Engineer: The site on this DUF1499 domain-containing protein from Tychonema bourrellyi mixes greasy side chains with serines, charges and exposed backbone, much of it on loops. How does a binder cover the grease without stranding the polar groups?

The target: MFAGKRPTNLGIQSGQLAECPSSPNCVSSFSQDAEHKIEPLTYSSTPTVAMASLKGAIASLDKTKIIDQTDNYLYVEFTSSLMGFVDDVEFLVDEGAKVIHVRSASRLGQSDLGVNRKRIETIRAQLNQL

The starting 73-residue minibinder: DDEDEEDERELARLADELARLTARLPDSPRFEAGVDLLKAYEVGGLSSDQKKRLIRAMKRQIRIHKEEIRRAQ

Computed backbone of the complex, before any changes:
């Protein structure tokens, strides 16, 4: 019962994903401060293969739902197992830099015990195995 | 009242313990379960009955976490 409302300000703005707000339950590759900053994912394949691999990694994880997708953007809801909290996770492929920018943010609360960062690192590890 | 204040103190104690135990299991399904309960406590707005239910859930999860940590030794 803790799903919260889906944010209306997600997506690509000026070619970027948003920086994190002040709460600690967010990581973004566009945030600059140590608390919120996370390195983007890297890939050595084509953007199309990178997106397919990313979707495969997400499909292997529990309680995910793809909300929006384009050739270079992916928005996924991750839902927690006990209380139904939702984290909004976004990916933006940058062809020029050969990275996938990321943002993972909880809708509710303050503390996440690093869940948002851990989620991204899990996905990074899965992609690096390819 | 006095019972509600006692329940709030117990929740704070359990949340503190659950947070420490959850941090020790970062690669376990127990990690997410711990985070769920801690977020429910942090968001708040619980009725007296909901506080008692959360207390019981946290106690159960702490027991589960401790058992998993023990098995990993």
């Amino acid at each position: 019962m803790f799903a919260g409302k889906r944010p209306t300000n997600l997506g690509i703005q000026s070619g970027q994903l948003a920086e994190c707000p002040s709460s600690p339950n967010c990581v973004s590759s566009f945030s600059q401060d140590a608390e919120h900053k996370i390195e983007p994912l890297t890939y050595s394949s084509t953007p199309t293969v990178a997106m397919a691999s990313l979707k495969g990694a997400i499909a292997s994880l529990d309680k995910t739902k793809i909300i929006d997708q384009t050739d270079n953007y992916l928005y996924v809801e991750f839902t927690s197992s006990l209380m139904g909290f939702v984290d909004d996770v976004e990916f933006l492929v940058d062809e020029g830099a050969k990275v996938i920018h990321v943002r993972s943010a909880s809708r509710l609360g303050q503390s996440d015990l690093g869940v948002n960062r851990k989620r991204i690192e899990t996905i990074r590890a899965q992609l690096n195995q390819l | 009242d006095d019972e509600d204040e006692e329940d709030e103190r117990e929740l704070a104690r359990l949340a503190d313990e659950l947070a420490r135990l959850t941090a020790r299991l970062p690669d376990s399904p127990r990690f997410e379960a711990g985070v769920d309960l801690l977020k429910a406590y942090e968001v708040g707005g619980l009725s007296s009955d909901q506080k008692k239910r959360l207390i019981r859930a946290m106690k159960r999860q702490i027991r589960i976490h401790k058992e998993e940590i023990r098995r990993a030794q």

Analyst: Every structure and outcome here is computed, not measured. The binder's second helix makes most of the starting contacts. Its F31, V35 and L38 meet target L113, while its A40 and V43 meet target F2 and F85. Binder D36 and E42 supply hydrogen bonds, and binder K39 pairs with target D87.

Engineer: Each round makes replacements in the incumbent, the best binder so far. Would I regret ordering A to M at position 19 with L to I at position 38?

Analyst: No, predicted binding improves greatly. In the first helix, M19 reaches target L113, which alanine did not. Second-helix I38 only grazes that leucine, where L38 rested against it. Methionine's reach may help, but the replacements aren't tested separately. Both carry forward.

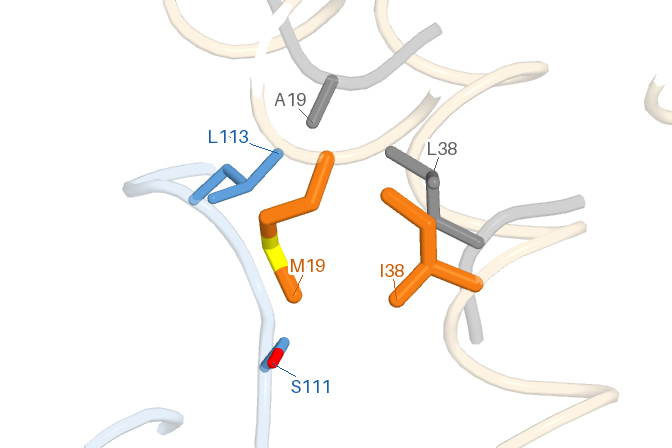
A19M and L38I near target S111 and L113, with old side chains gray, new ones orange and target residues blue. Throughout, dashed lines are the polar contacts of just the one model drawn; some don't hold up in repeat predictions, and the text doesn't count them.

Engineer: How is binding affected by E to D at position 3, E to Y at 32 and S to T at 47?

Analyst: Very negatively, in the prediction. Binder position 32, in the second helix, leaves target S80 for V115 and K118, and binder F31 loses target V115. Positions 3 and 47 make no lasting contact either way.

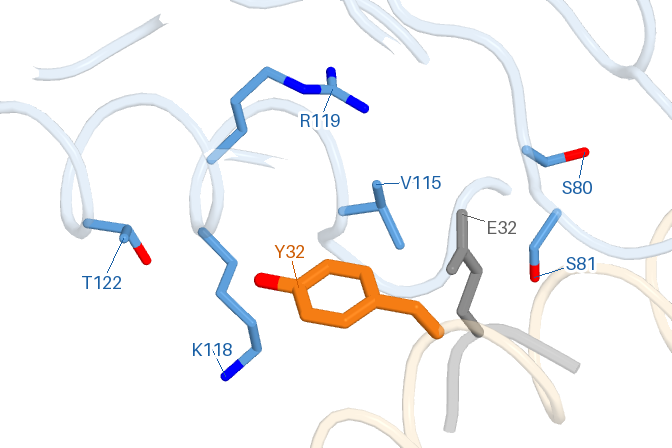
E32Y with target S80, V115 and K118.

Engineer: Would A to R at position 15 be a step backward?

Analyst: Yes, predicted binding worsens. Neither residue engages the target from this first-helix position. Binder V43 loses target L108, but the contacts don't show why.

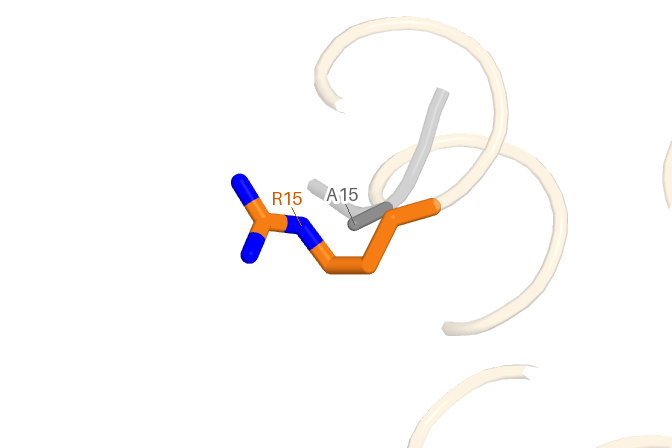
A15R, with no target residue close enough to draw.

Engineer: How does V to F at position 35, with K to N at 39 and E to S at 42, fare?

Analyst: Far worse, as modelled. Binder F35 adds contact with target S111, but N39 loses the salt bridge to target D87. Binder S42 loses the hydrogen bonds to target Q110 and S111, probably because serine is too short to reach that loop.

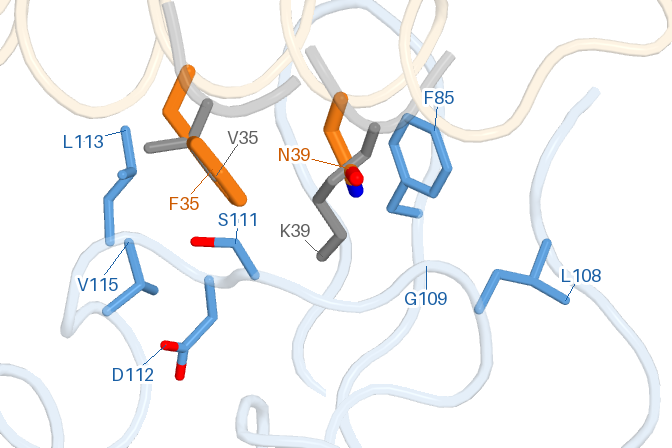
V35F and K39N with target F85, S111, L113 and V115.

Engineer: Would A to T at position 23, I to A at 38 and L to M at 54 give a firmer hold?

Analyst: No, a much looser one is predicted. Binder positions 23 and 38 give up their light touches on target L113, and binder T22 loses it too. Third-helix M54 brushes target M83 as leucine did. Thinner cover over that greasy L113 may be the cost.

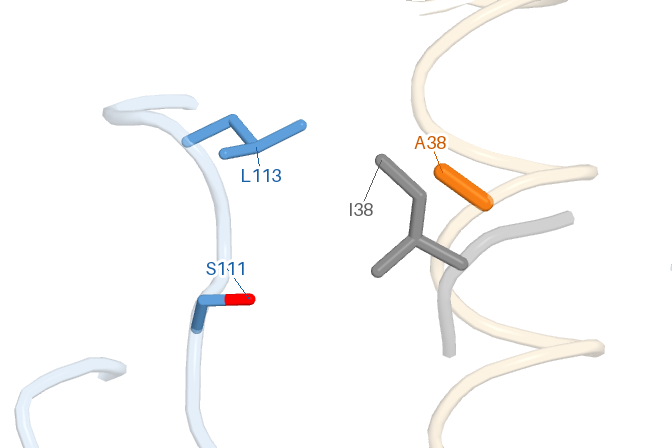
I38A beside target S111 and L113.

Engineer: Would I regret F to A at position 31, L to M at 37 and K to Y at 39?

Analyst: Probably; predicted binding is far worse, and no reliable bound arrangement emerges. In the incumbent, F31 covers target L113 and V115, L37 covers target L82 and M83, and K39 pairs with target D87. Changing all three hides which matters most.

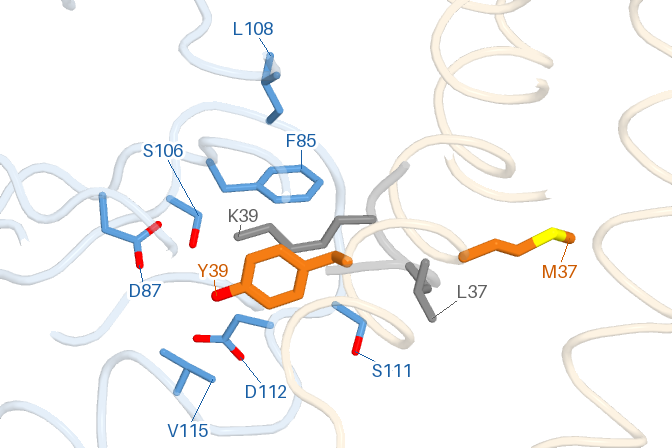
L37M and K39Y with target F85, D87 and S106.

Engineer: What does E to Y at position 32 do to binding by itself?

Analyst: It lowers predicted binding. Tyrosine again trades target S80 for V115 and K118, while binder D36 loses target F85. New contacts need not add up to a better interface.

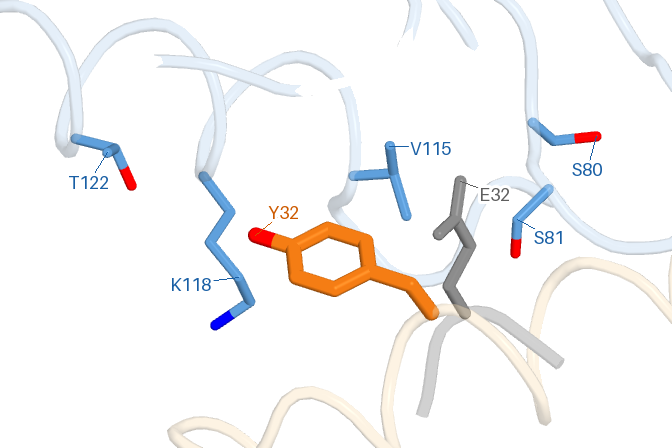
E32Y with target S80, S81, V115 and K118.

Engineer: Is E to Y at position 32 with R to L at 60 a step backward?

Analyst: Yes, the model has binding worsening. Binder Y32 makes the same trade, and third-helix position 60 stays off the target. The leucine offers no rescue.

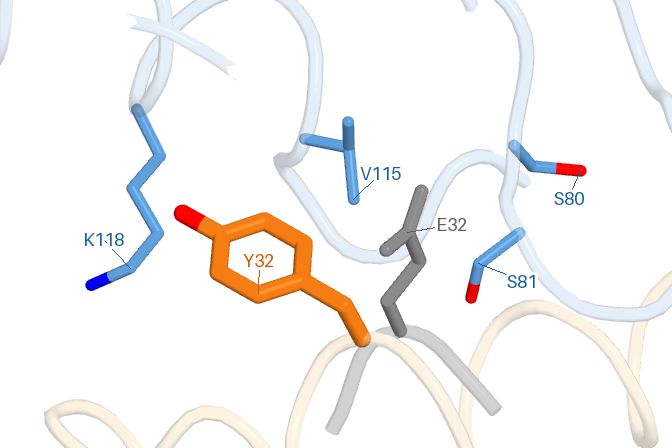
E32Y near target S80, V115 and K118.

Engineer: How does E to M at position 68 compare with the incumbent?

Analyst: It fares worse in the prediction. The binder docks differently, though neither residue at this third-helix position holds the target. The contacts leave that unexplained.

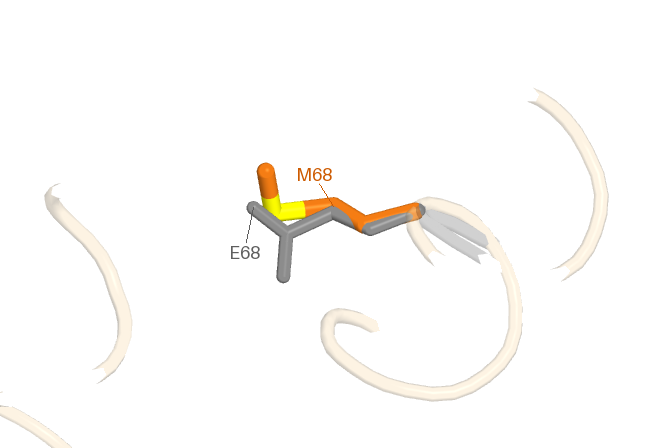
E68M, with the old binder laid onto the new pose and no target residue close enough to draw.

Engineer: Would E to P at position 32 and A to I at 40 tighten the grip?

Analyst: No, the predicted grip is far weaker, with no trustworthy placement. Proline can disrupt a helix, and isoleucine may crowd the spot where binder A40 meets target F2 and F85. Either could be responsible.

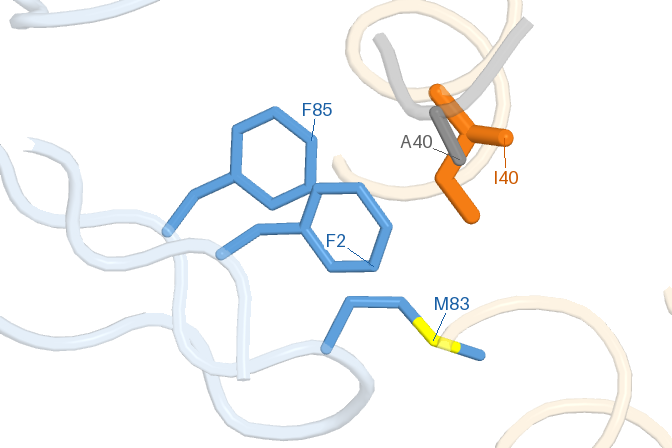
A40I with target F2, M83 and F85.

Engineer: Is V to F at position 43 an order I'd regret?

Analyst: Probably, since predicted binding falls sharply. Binder V43 nestles against target F2, F85 and L108. Phenylalanine loses F85, as does binder D36. The ring seems too bulky here, shifting the helix.

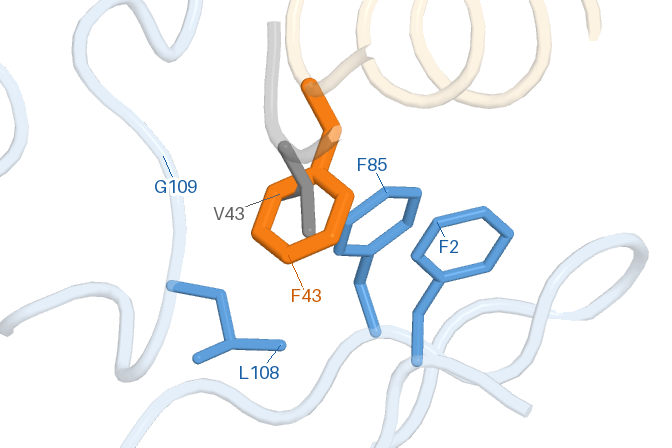
V43F among target F2, F85 and L108.

Engineer: How does binding respond to E to D at position 32?

Analyst: Negatively, as computed. Aspartate keeps the charge but is shorter, losing target S80 and only skimming K118. Charge alone apparently can't do glutamate's job.

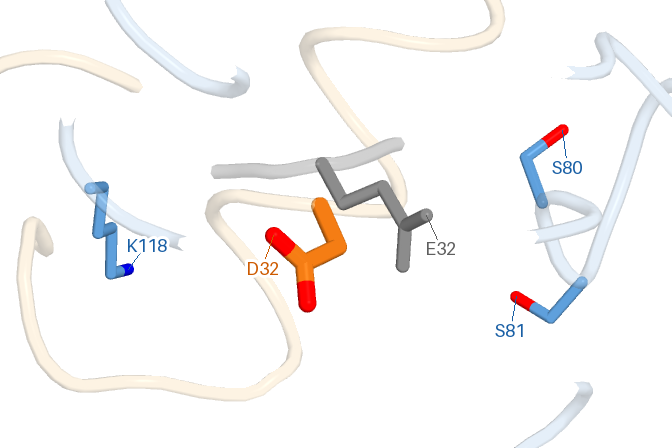
E32D with target S80, S81 and K118.

Engineer: Would E to D at position 32, K to L at 39 and E to A at 42 set us back?

Analyst: Yes, a long way in the prediction, which finds no convincing way to dock. Leucine cannot pair with target D87, and alanine's side chain cannot hydrogen-bond to target Q110 or S111. Those losses plausibly compound the aspartate's cost.

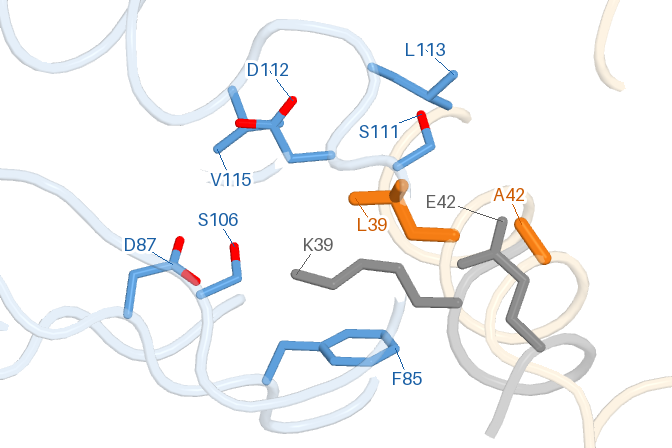
K39L and E42A with target F85, D87 and S111.

Engineer: How does F to I at position 31 with E to L at 32 fare?

Analyst: Much worse, the model says. Both binder positions come off the target, abandoning its L113, V115 and S80. Being hydrophobic doesn't seem enough, so shape and reach probably matter too.

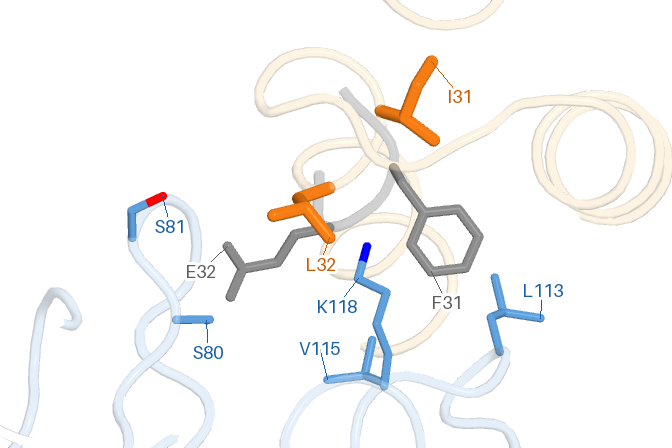
F31I and E32L with target S80, L113 and V115.

Engineer: Would L to V at position 25, E to Y at 32 and Y to F at 41 hold more firmly?

Analyst: Yes, more firmly by prediction, and all three carry forward. Binder Y32 leaves target S80 for V115. Target K118 gains contact with binder F31 but loses its hydrogen bond to binder P26's backbone. Neither loop position 25 nor second-helix position 41 has a lasting target contact, before or after. Since tyrosine alone hurt, one or both presumably act indirectly, perhaps on how the binder folds.

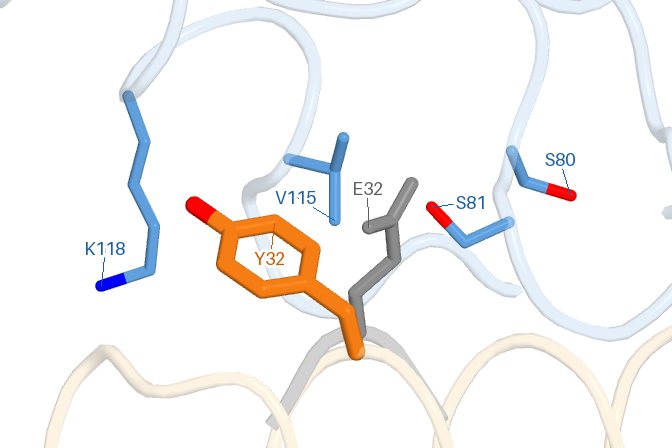
E32Y beside target S80, V115 and K118.

Engineer: Might I regret V to W at position 35, D to E at 36 and E to Q at 42?

Analyst: Probably; expected binding drops steeply. Binder W35 gains target S111 but loses D112 and V115. Binder E36 still hydrogen-bonds to the target's loop around L82 but leaves F85, and binder Q42 disengages. The larger residues may unseat the helix.

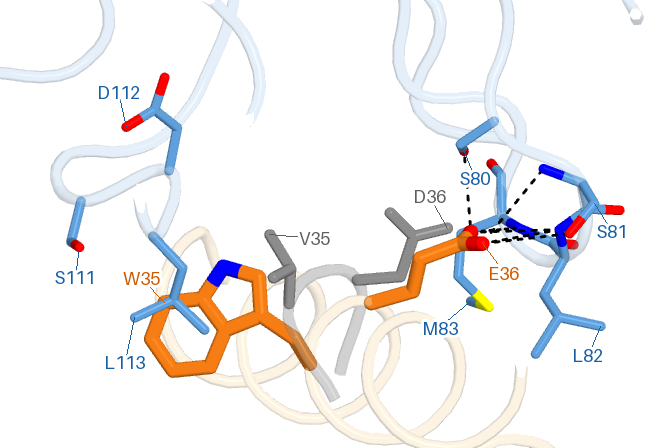
V35W and D36E with target S80, L82, M83 and L113.

Engineer: How is binding affected by M to W at position 19, E to Q at 42 and L to A at 54?

Analyst: It suffers badly in the model. Binder W19 presses on target S111 and L113, which methionine only grazes in this incumbent. Binder Q42 keeps the hydrogen bonds to the target's backbone but loses the one to S111's side chain. Position 54 leaves target M83, and binder F31 loses target V115 and K118. The blame can't be apportioned.

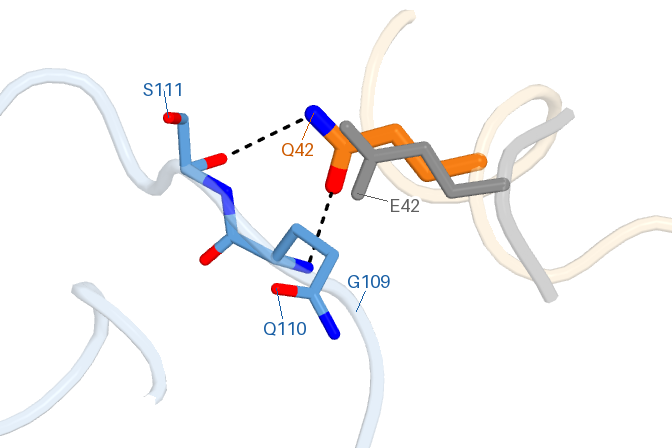
E42Q with target G109, Q110 and S111.

Engineer: Would V to L at position 35 be a step backward?

Analyst: No, a predicted step forward, and it stays. Leucine keeps valine's contacts with target D112, L113 and V115 and adds S111, suggesting that a little more reach suits this hollow. Binder D27 gains a salt bridge to target K118, while binder K39 loses its bridge to target D87.

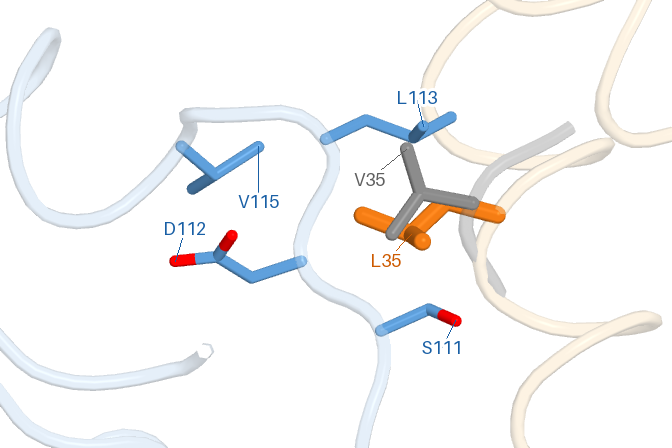
V35L with target S111, D112, L113 and V115.

Engineer: Which design is best overall?

Analyst: That one, with a confidently modelled interface and far better predicted binding than the start. It carries M19, V25, Y32, L35, I38 and F41.

Its sequence: DDEDEEDERELARLADELMRLTARVPDSPRFYAGLDLIKAFEVGGLSSDQKKRLIRAMKRQIRIHKEEIRRAQ

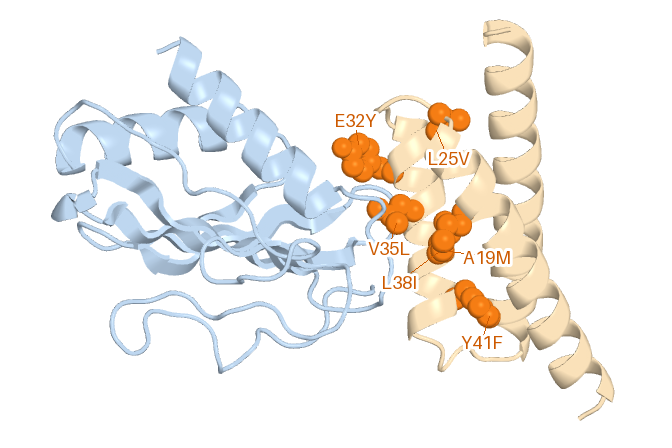
The final complex, with the target pale blue, the binder pale orange and side chains that differ from the start as orange spheres.

Engineer: So what does this target want?

Analyst: The predictions favor a helix covering two hydrophobic patches. Binder F31 and L35 cover target L113 and V115. Binder L37, a small A40 and a compact V43 cover the patch of target F2, L82, M83 and L108, with binder K39 lying against target F85.

They also favor acidic residues anchoring the loops: binder D36 to target S80 and the M83 backbone, and binder E42 to target Q110 and S111. Every variant changing either loses, though always alongside other replacements. The salt bridge to target D87 appears dispensable.

They disfavor phenylalanine at binder position 43 and, less certainly, aromatics at 35, bulk at 40 and a smaller residue at 31. Tyrosine at 32 is favored only together with the replacements at 25 and 41, so positions away from the interface deserve attention too.